Client: A methionine, long and oily, sits in a helix at this site, which also takes in a loop with a proline. The target is PTS mannose transporter subunit IID from Enterococcus florum, possibly just one domain.

Target sequence: MNIIMMAHGTLANSLLKSTKMILGPIDNRVQAIDFGANESLEQLSNKLEKQLNKEMNLIFCDLKGGTPFNTAYLLRQKYPIKIVCGMNLGMLLEYFMHALSNDELPSLAIAKDAGIKAIEVFDLD

Starting nanobody: QVQLVESGGGLVQAEGSLRLSCLVSGDIERIYTMGWYRQAPGKQREFVARILGDGAIKYADSVRGRFTISKDNSKKTLYLQMGSLQPEDTAVYYCRLASYGEYWGQGTQVTVSS

Predicted starting complex, target first:
């Protein structure tokens, strides 16, 4: 199983660093790809394709419909790809705890549910 | 309130063995990782080993093959079995637990004499 995080700016790498801070060291099955302000869609596509393989590729993106998401979506014509968008730290912590502890691909519902649970409003006074 | 209490440290000769324990108490909603870190005098704290909530284990290269991390969920205890100890393993060893919060024990001294 291959896990890739993709987002605008430095968000993907920053989220991976925060995930490692909490979980401890993570093996090389998890990679982050940043989409820079001056990169074209083709440049991003080339960076992503270099990380894809014939096994299932799970891609976490920041925004549905953004360039990282659209790039991953187009490459699913050539590679087995699943996409989870709207990633946040709670989603990644919960999903990676399960995915890295097992050889099987956990249900993507785990990622979605954890991501939603991590969002709360504290309306004080 | 989550508390971590380490035990099992002490003085041991080179090539000797020790088993560290970390007792976890308090209410914990979700455990993402438990692990051991160490700090030798004058050095930064360094990673030793960790186990994810669902069981995946990772070791620092310096201890791989000599140390074994394990946990007993029924006893709420994390262990570090340390074998083939060398003087460079001398440090204060800290238990760490990460949930939505991060918790550290007070540490236990391990001293390996030559």

Consultant: Structures and binding outcomes here all come from prediction, not measurement. Numbering runs sequentially along each chain, without an antibody scheme, and every edit is to the binder. The starting design has no reliable placement on the target.

Client: The first trial pairs Y32K in CDR1 with G55I in CDR2. What happens?

Consultant: Neither original residue has contacts we can trust. The pair is predicted to bind worse than the start, and with the placement still uncertain, contacts offer no explanation.

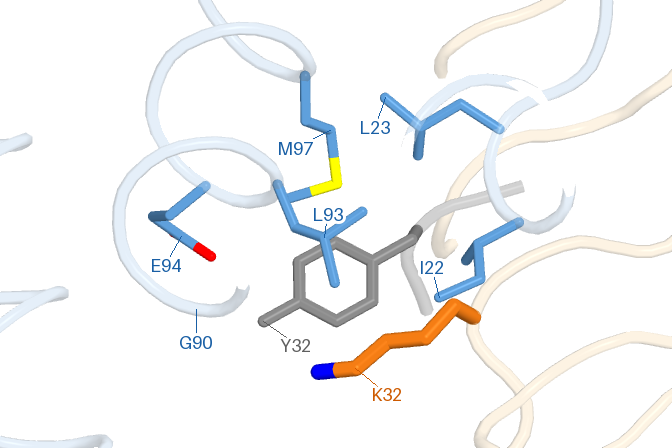
Y32K near target I22, L23, L93 and M97, with the old side chain gray, the new one orange and target residues blue. Throughout, dashed lines are the polar contacts of just the one model drawn; some don't hold up in repeat predictions, and the text doesn't count them.

Client: What about R50P, in CDR2?

Consultant: It scores below the start, again without a dependable pose. Proline removes a charge and restricts the backbone, and either could matter.

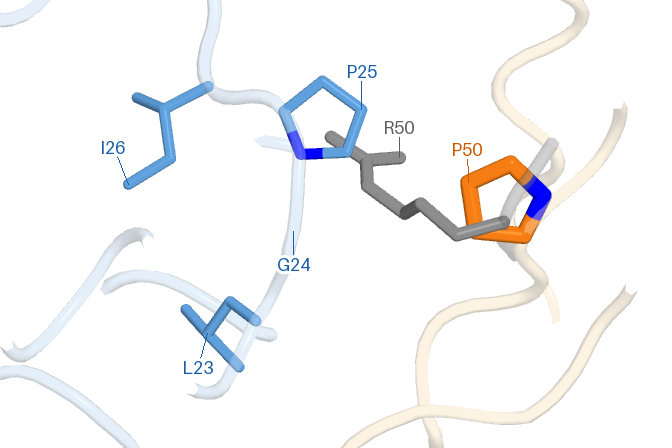
R50P near target L23, G24, P25 and I26.

Client: And L52V with G53V, in the same loop?

Consultant: That is a poorer predicted binder. Neither version docks convincingly, so the cause is unclear.

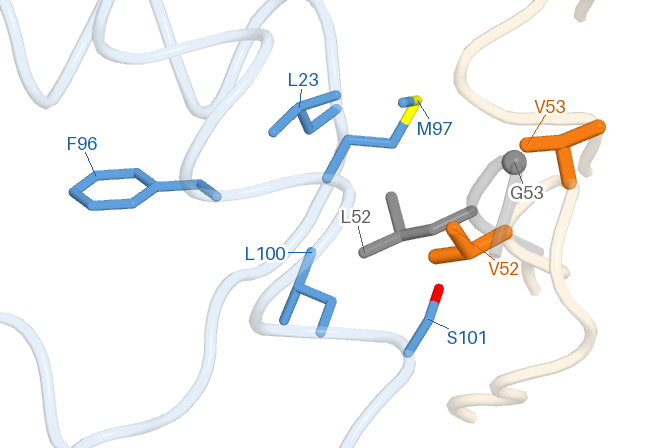
L52V and G53V near target L23, M97 and L100.

Client: Next is D54P, also in CDR2.

Consultant: The aspartate has no known partner. The edit is predicted to strengthen binding, making this the best design so far. A credible pose appears, with the proline against target M97, H98 and S101. Its nonpolar ring probably suits that helix surface and may steady the loop.

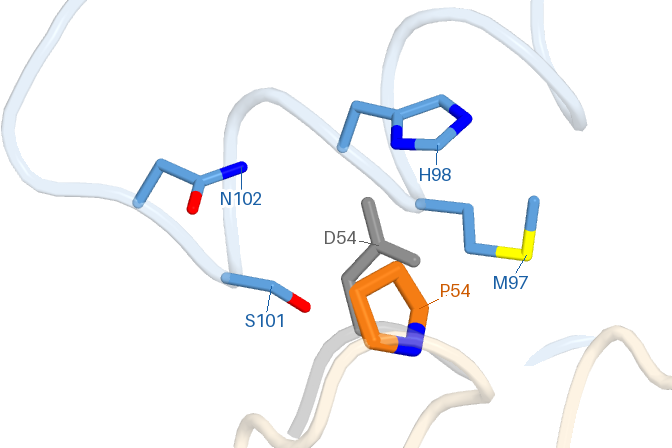
D54P beside target M97, H98 and S101.

Client: Building on that, what do L52G, G55Q and A56S do?

Consultant: Binder L52 rests on target L23, M97 and L100. Binder G55 grazes target S101, while binder A56 lies against that serine and hydrogen-bonds to it through the backbone. The variant is predicted to bind far worse and loses its defined pose. Stripping away the leucine is a plausible cause, though three edits share the blame.

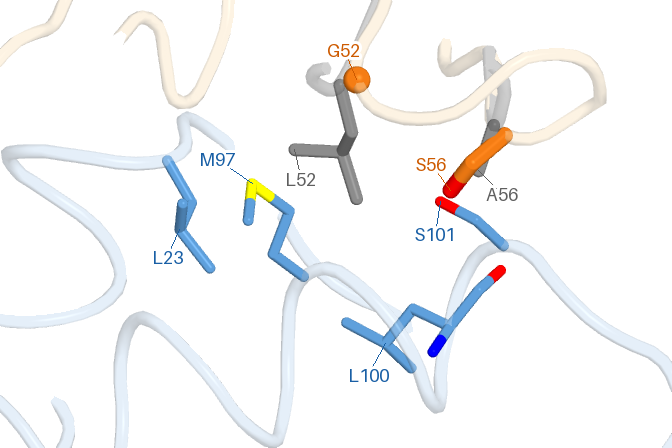
A56S and L52G, laid onto the earlier pose, near target L23, M97, L100 and S101.

Client: How does A98V fare in CDR3?

Consultant: The alanine sits against target I22. Valine is predicted to destabilize the complex, and the placement becomes uncertain. There may be too little room for a branched side chain.

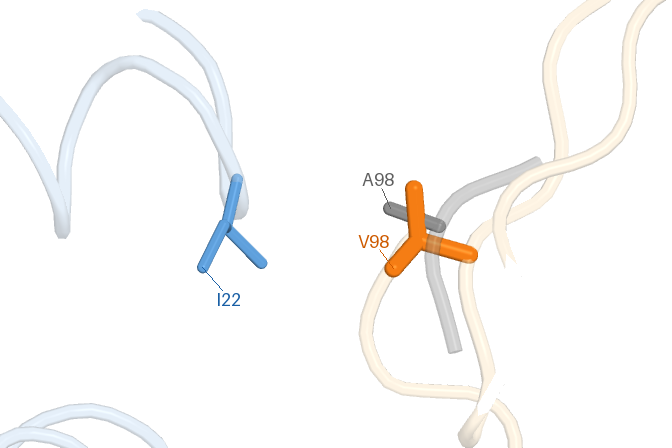
A98V beside target I22.

Client: Then come A56G and I57T, in CDR2.

Consultant: The alanine has its packing and backbone bond with target S101, and the isoleucine has no consistent contact. This pair is predicted to bind far better and becomes the best design so far. Glycine keeps the bond, while threonine also lacks a steady partner. The loop may settle more comfortably, but the contacts explain neither the gain nor which edit supplies it.

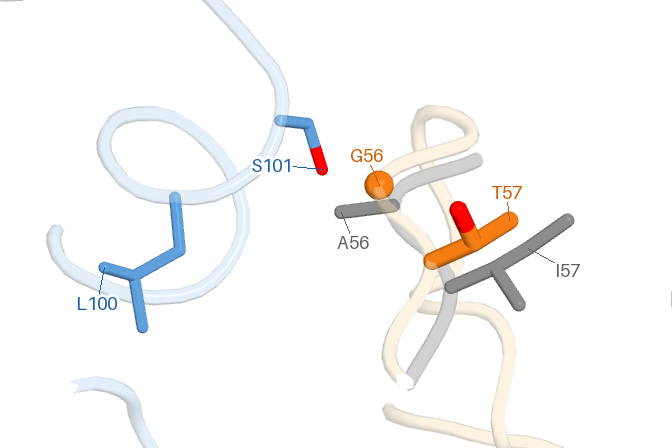
A56G and I57T near target L100 and S101.

Client: Suppose that design takes L52F alone?

Consultant: The leucine bridges target L23, M97 and L100. Phenylalanine is predicted to weaken binding greatly. It touches target M97, L100 and S101, but no longer L23. Binder K58 gains a salt bridge to target D103 but leaves P25, and binder T33 loses its hydrogen bond to the target's L23 backbone. The larger ring seems to shift the binder away from the target's loop.

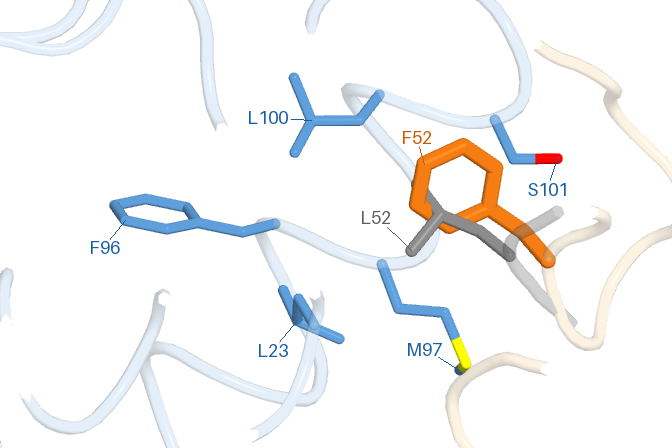
L52F among target L23, M97, L100 and S101.

Client: What of P54S with K58E?

Consultant: The proline covers target M97, H98 and S101, and the CDR2 lysine leans on target P25. The variant scores below the best design so far. Serine keeps M97 and hydrogen-bonds to H98, but glutamate lands near target D27. Repulsion between those acids, loss of the proline ring, or both may be responsible.

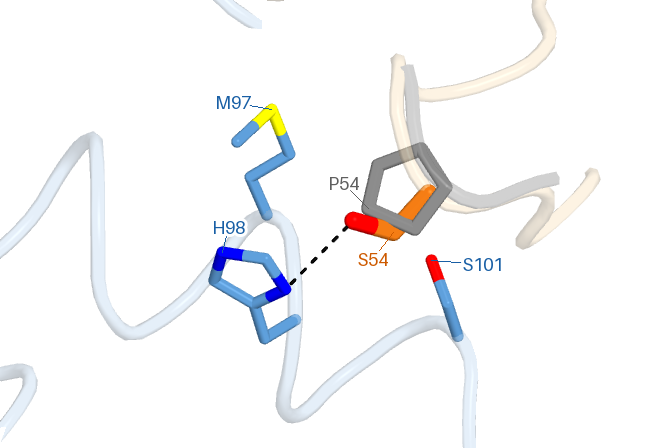
P54S beside target M97, H98 and S101.

Client: And Y32S together with R50F?

Consultant: The tyrosine spans target I22, L23, L93 and M97, and the arginine hydrogen-bonds to the target's P25 backbone. The result is a much poorer predicted binder with no settled pose. Serine is probably too small to cover that patch, and phenylalanine's side chain cannot make the bond.

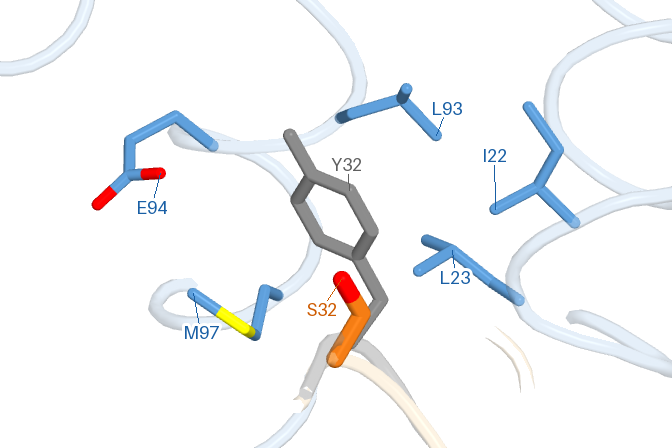
Y32S, laid onto the earlier pose, near target I22, L23, L93 and M97.

Client: How about L52I and G55H?

Consultant: Leucine occupies its hydrophobic patch, and glycine just brushes target S101. The edits are predicted to destabilize the complex severely, leaving no trustworthy placement. Isoleucine's different branching may fit badly, or the loop may need its glycine.

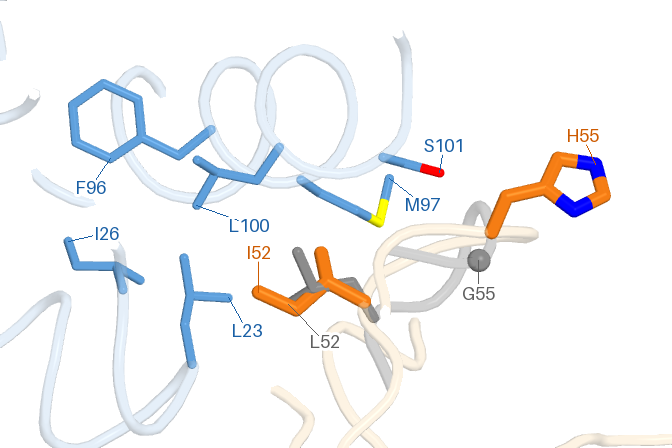
L52I and G55H near target L23, M97, L100 and S101.

Client: Now Y32D, L52M and G56S together.

Consultant: The tyrosine and leucine share target L23 and M97, and the glycine makes the backbone bond to target S101. This variant scores far below the best design so far and cannot be placed reliably. A charge facing oily residues is a likely cost, although it is not isolated.

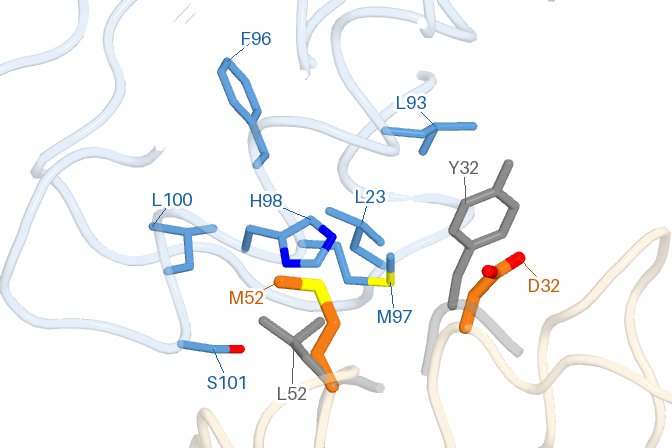
L52M and Y32D, laid onto the earlier pose, near target L23, L93, M97 and L100.

Client: What follows from I28V and T33S in CDR1, plus K58Y?

Consultant: The isoleucine has no lasting contact. The threonine touches target L23 and bonds to its backbone, and the lysine meets target P25. The combination is a better predicted binder and is carried forward. Valine stays clear of the target, serine preserves both interactions, and tyrosine lies against target P25 and D27. Aromatic rings often pack well on proline, which may help, but the credit belongs to the set.

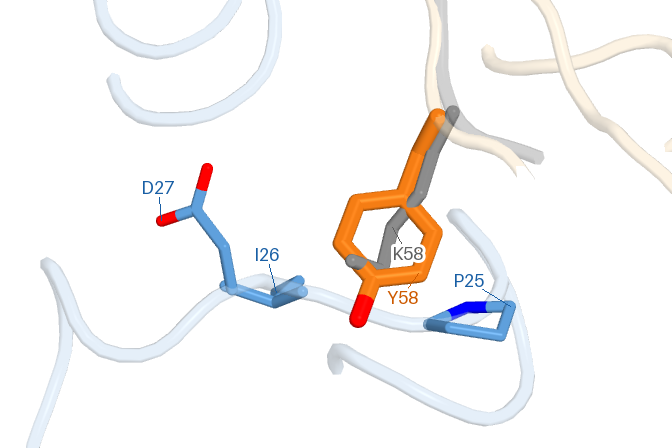
K58Y beside target P25, I26 and D27.

Client: From there, Y32E with S33V?

Consultant: Tyrosine covers its four hydrophobic partners, and serine bonds to the target's L23 backbone. The pair is predicted to bind much worse, and the pose is no longer dependable. Glutamate probably suits that nonpolar surface poorly, and valine has no hydroxyl to offer.

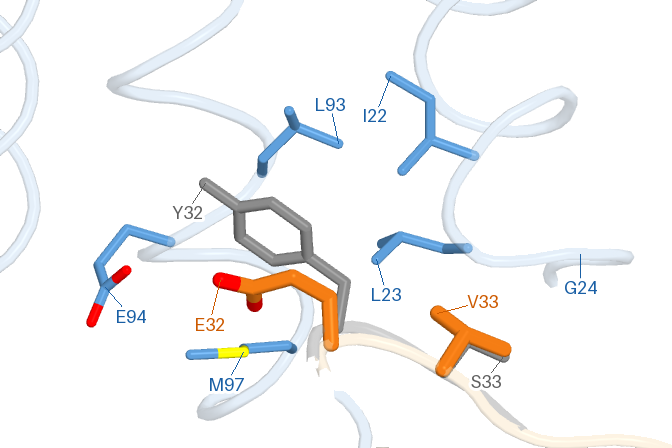
Y32E and S33V, laid onto the earlier pose, near target I22, L23, L93 and M97.

Client: What does R96S do in CDR3?

Consultant: The arginine hydrogen-bonds to the backbone of target M21 and I22. Serine is predicted to weaken binding sharply, with no clear docking position. It is presumably too short to reach those backbone groups.

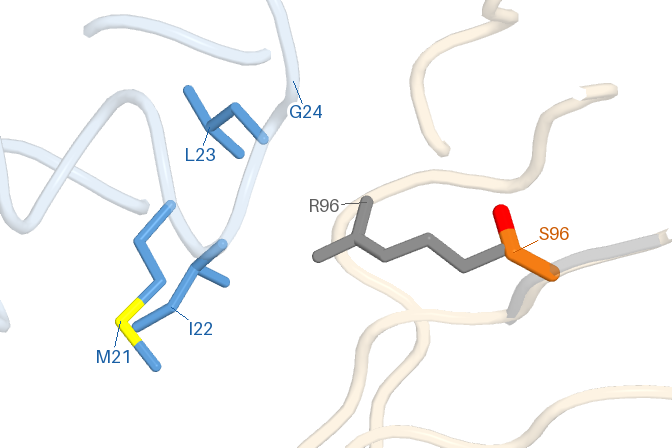
R96S, laid onto the earlier pose, near target M21 and I22.

Client: And P54I with G55K?

Consultant: Proline sits on target M97, H98 and S101, with glycine at the edge of S101. The variant scores far below the best design so far. Isoleucine finds no steady contact, lysine only skims the serine, and binder G56 loses its backbone bond there. That suggests loop shape matters more here than oiliness.

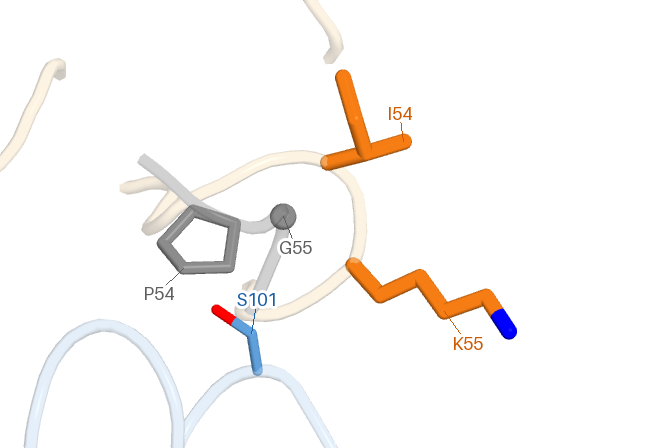
P54I and G55K near target S101, with the old binder laid onto the new pose.

Client: What about I31L, S33G and G55P?

Consultant: The CDR1 isoleucine lightly touches target M97, the serine bonds to the target's L23 backbone, and the glycine grazes target S101. Together the edits are predicted to bind far worse, and the placement turns uncertain. Losing the hydroxyl or forcing proline into the loop could each contribute.

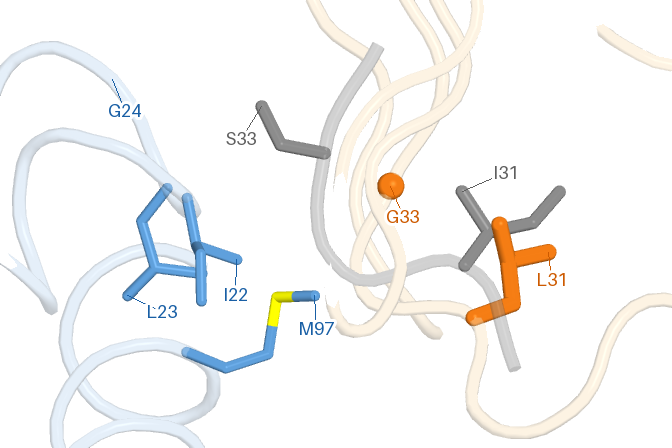
S33G and I31L near target I22, L23, G24 and M97.

Client: Which design comes out best overall?

Consultant: The one carrying I28V, T33S, D54P, A56G, I57T and K58Y. It is predicted to bind far better than the start, with moderate confidence in its interface.

Final sequence: QVQLVESGGGLVQAEGSLRLSCLVSGDVERIYSMGWYRQAPGKQREFVARILGPGGTYYADSVRGRFTISKDNSKKTLYLQMGSLQPEDTAVYYCRLASYGEYWGQGTQVTVSS

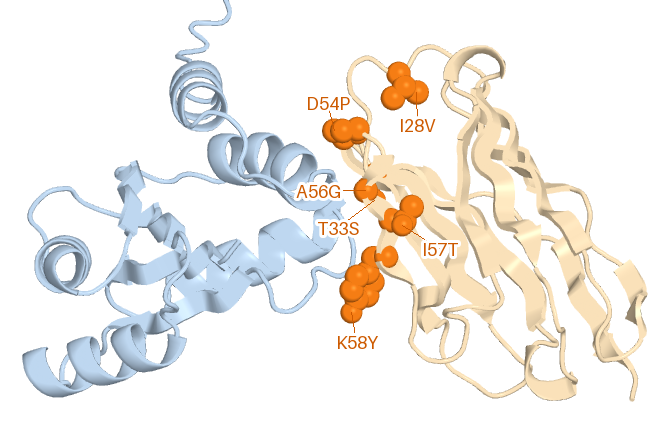
The final complex, with the target pale blue, the binder pale orange and side chains that differ from the start as orange spheres.

Client: So what does this target want from a binder?

Consultant: The predictions favor covering the target's hydrophobic patch around L23 and M97 with binder Y32 and L52, and keeping small A98 against target I22. They favor a CDR2 with P54, G55 and G56 along the helix bearing target S101.

The target's backbone from M21 to P25 takes hydrogen bonds from binder R96, S33 and R50, so long arginines and a small hydroxyl suit those positions. Binder Y58 and framework F47 bring aromatic rings to target P25, and binder R30 forms a salt bridge with target E94, though no trial tests F47 or R30.

The predictions argue most directly against phenylalanine at binder position 52, valine at 98, proline at 50 and shortening R96. On the weaker evidence of combined edits, they also disfavor small or charged residues at 32, losing the hydroxyl at 33, replacing G55, and an acid at 58 facing target D27.